# An antibody interface with a tryptophan-rich protein

Our target is a TIGR02450 family Trp-rich protein from Gammaproteobacteria. The site spans several strands and neighbouring loops, mixing charged and hydrophobic side chains.

Here is the target: MNSINPKKLLHSKWTAVQPMDKQKHFEVTRVVFDSKGQIRECMITAAYSGATLLIDWRELQSQERWLQGWR

And here is our starting binder, an antibody Fv: VH: QVQLQQSGPRLVRPSQTLSLTCAISGDSVSNEFAEWSWIRQSPSRGLEWLGRTNVYGSGDDDYAVSVKSRITVNPDTSRNQFTLQLNSVTPEDTALYYCARGYPGEEEGLNDFDYWGQGTLVTVSS VL: QSALTQPASVSGSPGQSITISCTGTSSVKINDSFVSWYQQHPDKAPKVLLYEDSKRASGVSSRFSGSKSGNTASLTISGLQAEDQADYHCSSYFVGKGWVFGGGTKLTVL

Predicted starting complex, target first:
Amino acid sequence: MNSINPKKLLHSKWTAVQPMDKQKHFEVTRVVFDSKGQIRECMITAAYSGATLLIDWRELQSQERWLQGWR
Amino acid sequence: QVQLQQSGPRLVRPSQTLSLTCAISGDSVSNEFAEWSWIRQSPSRGLEWLGRTNVYGSGDDDYAVSVKSRITVNPDTSRNQFTLQLNSVTPEDTALYYCARGYPGEEEGLNDFDYWGQGTLVTVSS
Amino acid sequence: QSALTQPASVSGSPGQSITISCTGTSSVKINDSFVSWYQQHPDKAPKVLLYEDSKRASGVSSRFSGSKSGNTASLTISGLQAEDQADYHCSSYFVGKGWVFGGGTKLTVL
Repeated sequence: MNSINPKKLLHSKWTAVQPMDKQKHFEVTRVVFDSKGQIRECMITAAYSGATLLIDWRELQSQERWLQGWR
Repeated sequence: QVQLQQSGPRLVRPSQTLSLTCAISGDSVSNEFAEWSWIRQSPSRGLEWLGRTNVYGSGDDDYAVSVKSRITVNPDTSRNQFTLQLNSVTPEDTALYYCARGYPGEEEGLNDFDYWGQGTLVTVSS
Repeated sequence: QSALTQPASVSGSPGQSITISCTGTSSVKINDSFVSWYQQHPDKAPKVLLYEDSKRASGVSSRFSGSKSGNTASLTISGLQAEDQADYHCSSYFVGKGWVFGGGTKLTVL
């Protein structure tokens, strides 16, 4: 699994193993924490198109779906 | 209460390296939620973000394209500060330089520059 | 030569409302990115006023409001006061570029 520090998630870079709508390079552009310090909202933005998507940040832990960095 | 205190030279000769320091009180340079940036301001270009520390990924966009070949931003945990090094300066690098903390707001998650240093006017001239 | 275009200057009288625009380019669009606004008094560092297009930073008067429609963001200041005379900058974050600031707008209160 990818090792993720939630506090460093904002602006982290990711490569989708299966491209989404022909786009594979993404950056986390929004992370919202609740009052208990847990992530309530996470958004990724496609590097080429600028399209923004909501995801569950725990999906980024899957090495089968995501690679850390732009590969 | 966070405060950012800048230090460094006010005059640098062309081709030399511009080095500035930003000392932090009320927070840690190792704060995992923070991004520590340098931003400069000139009449011709306005505010210009230069670079940051502590990001994941390739790192190629840790620095603005206009300066990425010449810039380094480094944390110094032992002194609780971070530095700017800008190599091979020209008169076009003359500007008012700021350090700033990028920090997500409460529950917002977007880094805004919520604390700024006092500014250092750097002139690059022979 | 910022990718975010602001008018160079705007003026208004005490008690009036004014609006400052911030427009992206065809290649650097703010449609799907958040815009922040900063106030800068002479000889002072910028201070964040608004973030996420319309949310006010802590301690900022409700006279300051923000909106965004398409590729243009707007800062509106109602009930103008003398202390509102300052420079105003928009900014946004772009994947691959980092932070980009608008060219800035000088507000004069007459």

Binder residues carry H: or L: for the heavy or light chain, each numbered sequentially; target residues have no prefix. Every structure and outcome here is a computed prediction, untested by experiment. We compare each candidate with the working design, the best one so far.

## Around His11, Arg30 and Phe33

We begin with H:Arg52Trp and H:Leu110Val, which seem to hurt predicted binding. In CDR-H2, H:Arg52 rests against His11 and hydrogen-bonds to it, despite the like charge of nearby Lys13. H:Leu110, in CDR-H3, has no stable contact. The variant cannot be placed reliably, so we can only suspect that rigid tryptophan replaces flexible arginine poorly.

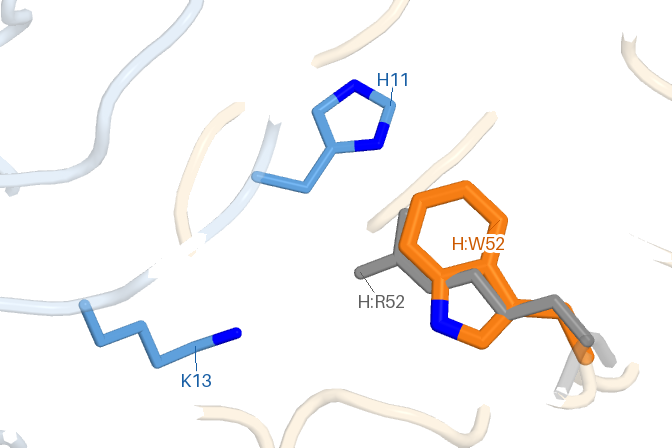
H:Arg52Trp is shown beside His11 and Lys13, with the old side chain gray, the new one orange and target residues blue. Throughout, dashed lines are the polar contacts of just the one model drawn; a bond that most other predictions lack is treated as absent in the text.

Next, H:Glu107Val with L:Phe34Asp gives a large loss in computed affinity. Originally, H:Glu107 in CDR-H3 grazes Val32, Phe33 and Arg40, while L:Phe34 in CDR-L1 brushes Arg30. No dependable pose emerges afterwards, and such faint contacts don't explain the size of the loss.

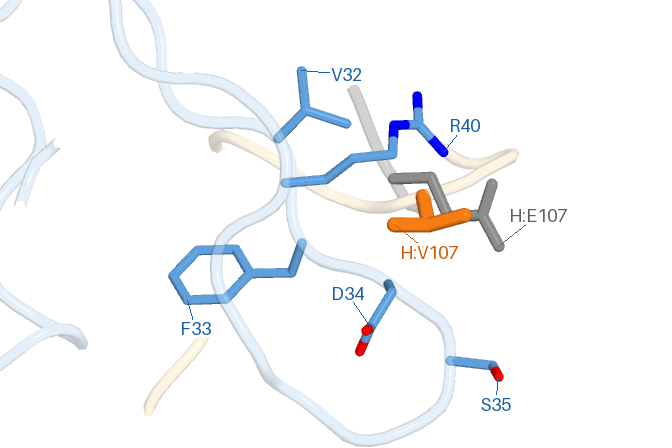
H:Glu107Val is shown with Val32, Phe33, Asp34, Ser35 and Arg40.

If we make H:Pro104Gly and H:Asn111Ile in CDR-H3, binding is likely to be better. The glycine just reaches Phe33, while the isoleucine gives up asparagine's light touch on Leu10 and His11. The binder shifts, and H:Glu32 leaves Asn5 and Lys8. In exchange, H:Glu107 forms a backbone-to-backbone hydrogen bond with Phe33, and the backbone of L:Asp32 bonds to Thr52. Removing proline's constraint may let the loop settle along the strand, though either edit could be responsible. We keep both.

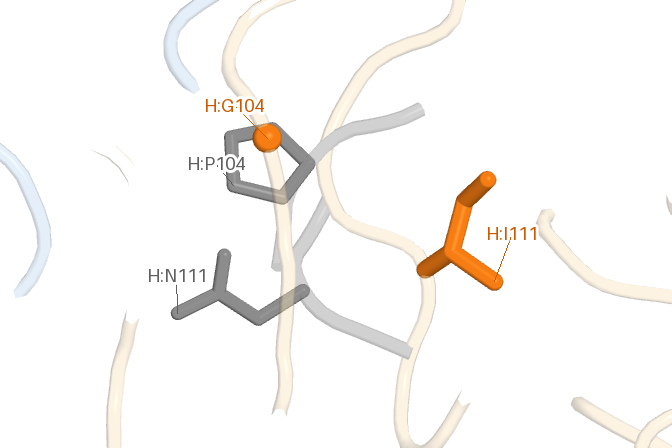
H:Pro104Gly and H:Asn111Ile are shown with the old binder laid onto the new pose.

The L:Phe34Glu, L:Glu52Gln candidate is predicted to bind worse. Both positions face Arg30: the phenylalanine lies against it, and L:Glu52 in CDR-L2 pairs with its charge. Afterwards the pose moves, the salt bridge passes to L:Glu34, and L:Gln52 offers a hydrogen bond. Since charge pairing survives, the missing piece may be the ring, a natural partner for arginine's flat end.

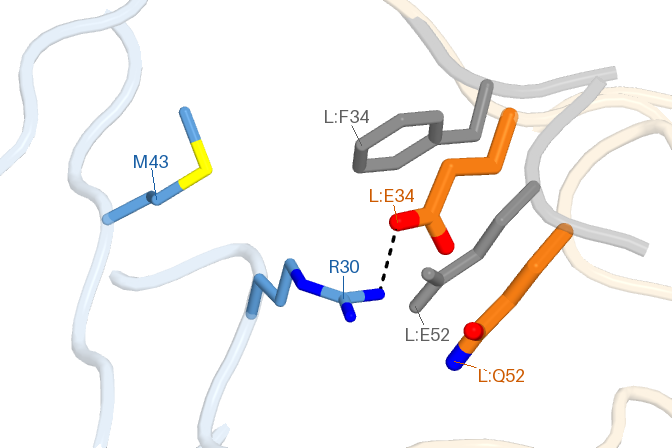
L:Phe34Glu and L:Glu52Gln are shown with Arg30 and Met43.

## Across the strands and toward Lys7

If H:Glu108Thr is introduced into CDR-H3, binding is expected to improve. Glutamate only skims Val32; threonine skims Val31 as well. A compact, uncharged side chain may suit these valines, although the contacts are too slight to settle the matter. This edit joins the working design.

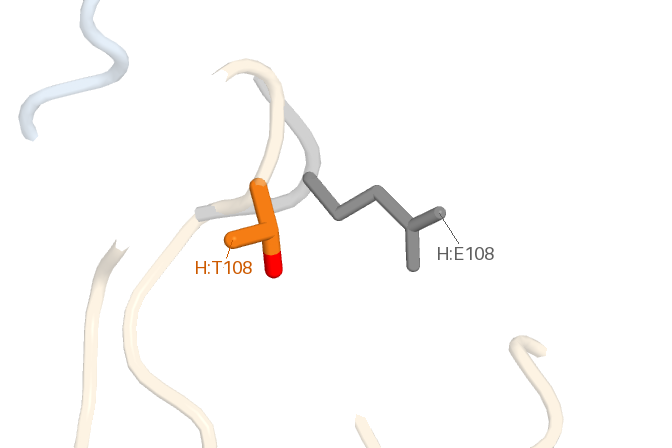
H:Glu108Thr is shown in close-up.

Bearing L:Phe34Tyr and L:Val95Ile, the binder is modelled as binding far less strongly. Tyrosine still lies against Arg30. In CDR-L3, isoleucine retains valine's packing with Glu27, Thr45, Ala47 and Trp70, and adds Thr29. Both side chains grow, so crowding is conceivable, but the contacts reveal no cause. Notice that touching more of the target need not help.

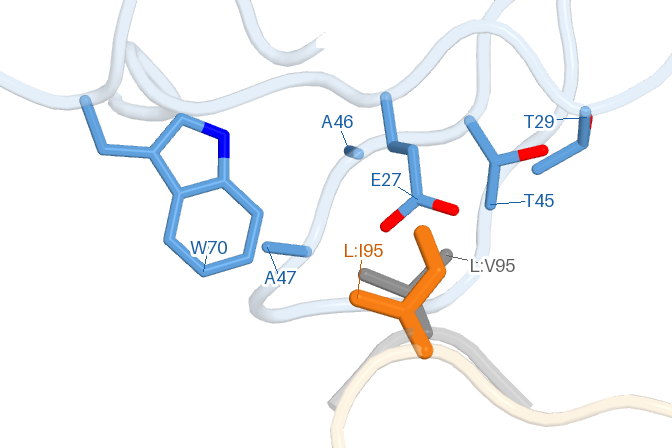
L:Val95Ile is shown among Glu27, Thr29, Thr45, Ala47 and Trp70.

In CDR-H1, H:Glu32Asp and H:Glu35Tyr seem to hurt predicted binding badly. The shorter aspartate still touches Lys7 but loses the salt bridge. Tyrosine replaces a hydrogen bond to His11 with glancing contact at Leu10 and His11. Elsewhere, H:Glu107 loses its salt bridge to Arg40, and H:Arg52 approaches the positive Lys13. The lost polar pairings plausibly outweigh new contacts made by CDR-H2.

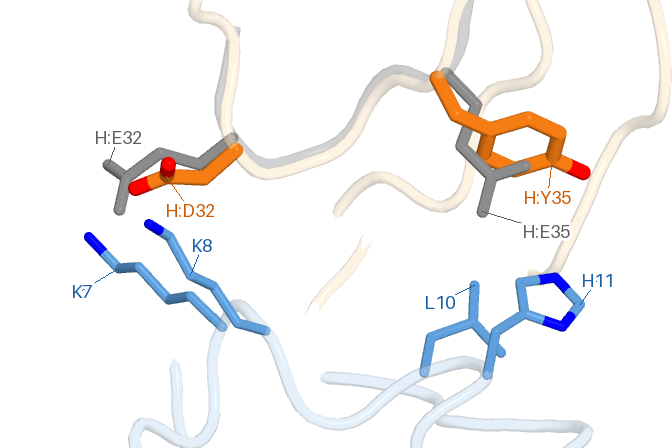
H:Glu32Asp and H:Glu35Tyr are shown with Lys7, Lys8, Leu10 and His11.

## The periphery and His11

With H:Ser58Glu and H:Asp112Pro, we see a gain in computed affinity. The CDR-H2 serine only brushes Lys13, and its replacement makes no lasting contact. Neither aspartate nor proline engages the target from CDR-H3. However, H:Glu107 now rests against Ser35 and exchanges its Arg40 salt bridge for a hydrogen bond from its own backbone, while H:Leu110 leaves Leu10. The benefit may be indirect, perhaps through loop shape, and we cannot assign it to one edit. Both go forward.

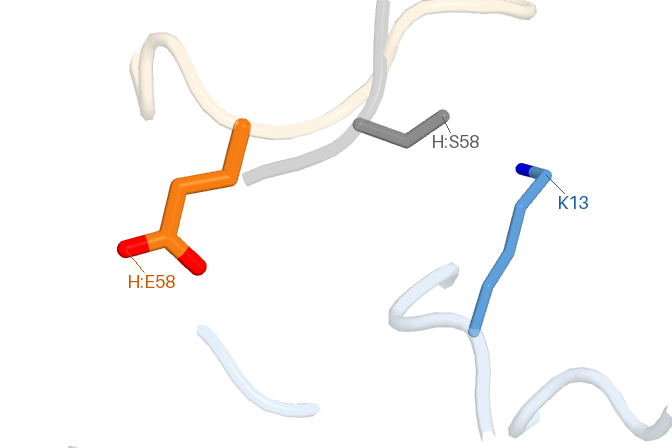
H:Ser58Glu is shown beside Lys13.

If H:Glu35Tyr is made alone, binding is likely to be much poorer. Again the His11 hydrogen bond disappears, and the ring merely grazes Lys7 and Leu10. L:Asp32 also loses its bond to the Thr52 backbone. This time the edit is isolated, suggesting that His11 needs a well-placed acceptor that bulky tyrosine cannot supply.

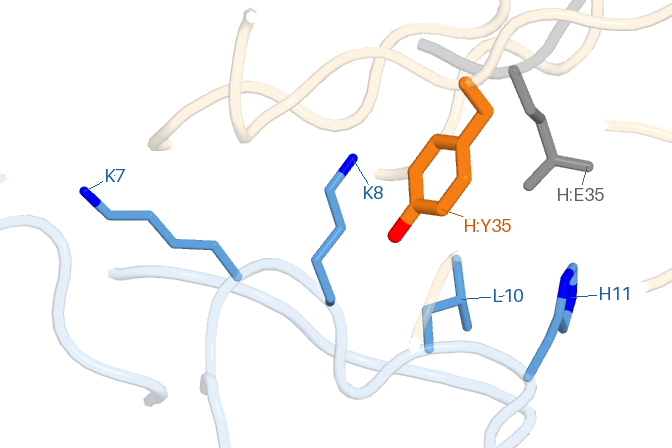
H:Glu35Tyr is shown with Lys7, Lys8, Leu10 and His11.

## CDR-H3 and the light-chain loops

The H:Gly105Asn, H:Glu107Gln candidate is predicted to bind far worse. In the working design, both positions bond backbone-to-backbone with Phe33, and H:Glu107 also engages Asp34, Ser35 and Arg40. The variant has no trustworthy pose. Perhaps this close approach needs glycine's small size, or the loop needs negative charge near Arg40.

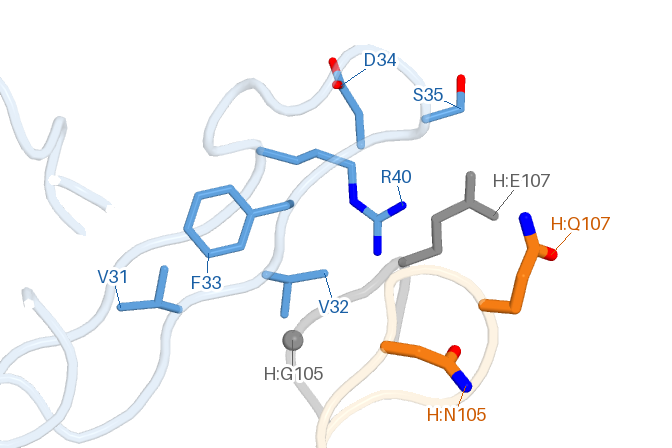
H:Gly105Asn and H:Glu107Gln are laid onto the earlier pose, beside Val31 through Ser35 and Arg40.

If we introduce H:Gly109Lys and L:Asp32Leu, binding is expected to weaken sharply. Glycine lightly touches Arg30 and Val32, whereas lysine finds no steady partner. In CDR-L1, leucine loses aspartate's packing and hydrogen bonds with Thr52. The binder repositions, and H:Glu107 loses its bonds to the Phe33 and Ser35 backbones. Either added bulk or lost polarity could start that disruption.

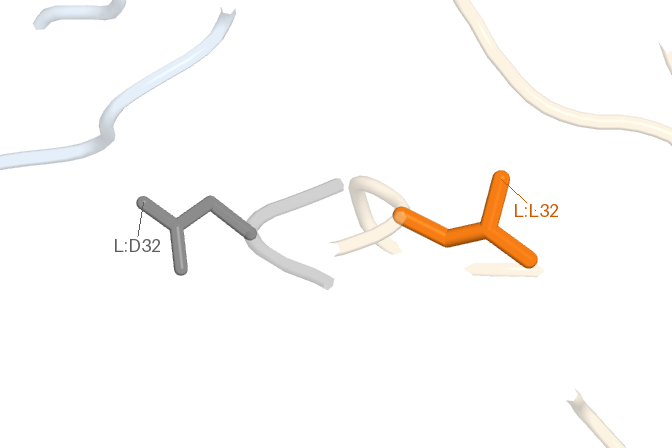
L:Asp32Leu is shown with the old binder laid onto the new pose.

Carrying H:Thr108Tyr and L:Val95His, the binder is modelled as holding the target far less strongly. Threonine only skims Val32, but valine nestles among Glu27, Thr45, Ala47 and Trp70. Larger rings may not fit at one or both positions; with no reliable placement for the variant, that remains a guess.

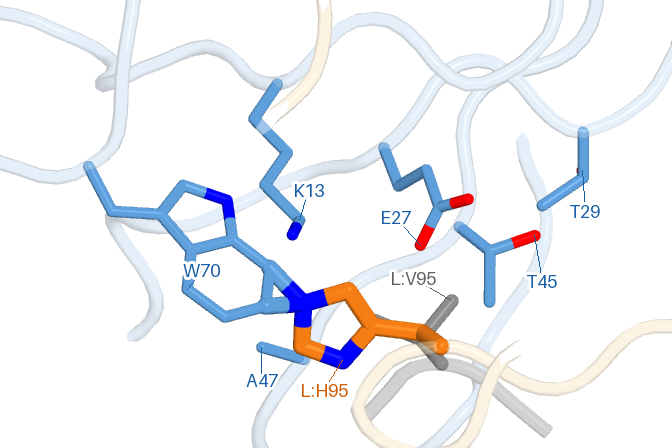
L:Val95His is shown with Lys13, Glu27, Thr29, Thr45, Ala47 and Trp70.

## Facing Arg30, Phe33 and Lys7

The L:Glu52Tyr edit seems to do little to predicted binding. The salt bridge to Arg30 gives way to a hydrogen bond and packing, and the positive L:Lys55 no longer sits close to that arginine. These changes may offset one another, suggesting that the salt bridge is replaceable. The working design keeps glutamate.

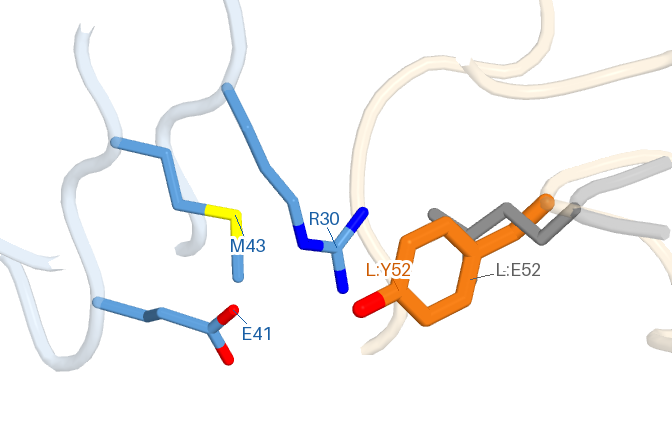
L:Glu52Tyr is shown with Arg30, Glu41 and Met43.

H:Phe33Leu, in CDR-H1, brings a loss in computed affinity. The original ring packs against the target's own Phe33; leucine keeps that contact and also reaches Lys7. Meanwhile H:Glu107 trades its Ser35 packing and its backbone bond to Arg40 for the earlier salt bridge. Aromatic pairing may suit this spot better, or the cost may lie in that rearrangement.

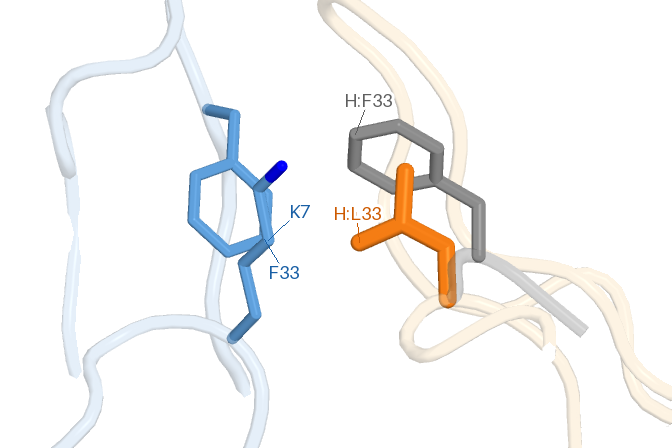
H:Phe33Leu is shown beside the target's Lys7 and Phe33.

If H:Glu32Asp and H:Gly105Asn are combined, binding is likely to be much poorer. These positions supply the Lys7 salt bridge and a backbone bond to Phe33, and the variant yields no convincing pose. Shorter reach or a crowded loop could explain it. Each edit appears in another large predicted loss, but neither is tested alone.

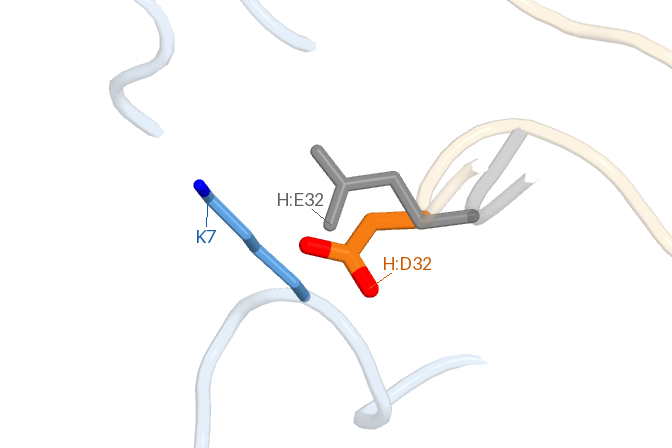
H:Glu32Asp is shown beside Lys7.

## The whole interface

Our best design carries H:Ser58Glu, H:Pro104Gly, H:Glu108Thr, H:Asn111Ile and H:Asp112Pro. It is predicted to bind far better than the start, with moderate confidence in its interface.

Here is its sequence: VH: QVQLQQSGPRLVRPSQTLSLTCAISGDSVSNEFAEWSWIRQSPSRGLEWLGRTNVYGEGDDDYAVSVKSRITVNPDTSRNQFTLQLNSVTPEDTALYYCARGYGGEETGLIPFDYWGQGTLVTVSS VL: QSALTQPASVSGSPGQSITISCTGTSSVKINDSFVSWYQQHPDKAPKVLLYEDSKRASGVSSRFSGSKSGNTASLTISGLQAEDQADYHCSSYFVGKGWVFGGGTKLTVL

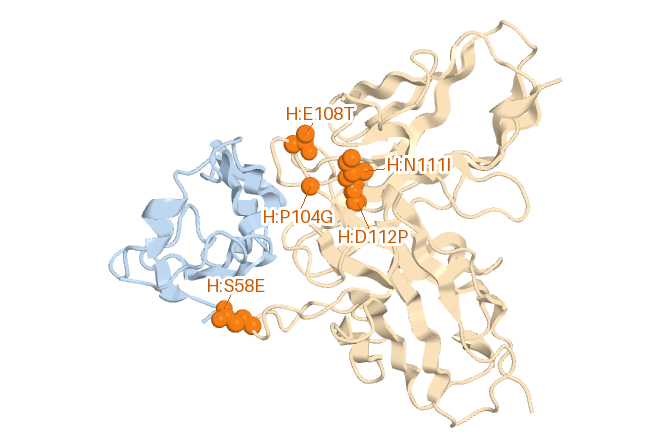
The final complex has the target pale blue, the binder pale orange and side chains differing from the start as orange spheres.

So what does this target want? The predictions favor a CDR-H3 that meets the Phe33 backbone through H:Gly105 and H:Glu107, with compact H:Thr108 alongside. They favor H:Glu35 and H:Arg52 hydrogen-bonding to His11, and an aromatic H:Phe33. The acids H:Glu32 and H:Asp61 pair with Lys7 and Lys13, though H:Asp61 is never varied.

On the light chain, they favor polar L:Asp32 at Thr52 and small, hydrophobic L:Val95 by Trp70, with the unedited L:Tyr93 spanning His11 and Glu27. Arg30 takes the ring of L:Phe34, plus either L:Glu52 or L:Tyr52.

They argue most directly against H:Glu35Tyr and H:Phe33Leu. More tentatively, because those edits come paired, they discourage enlarging H:Gly105, H:Gly109 or L:Val95, shortening H:Glu32, and replacing H:Arg52, H:Glu107, L:Asp32 or L:Phe34.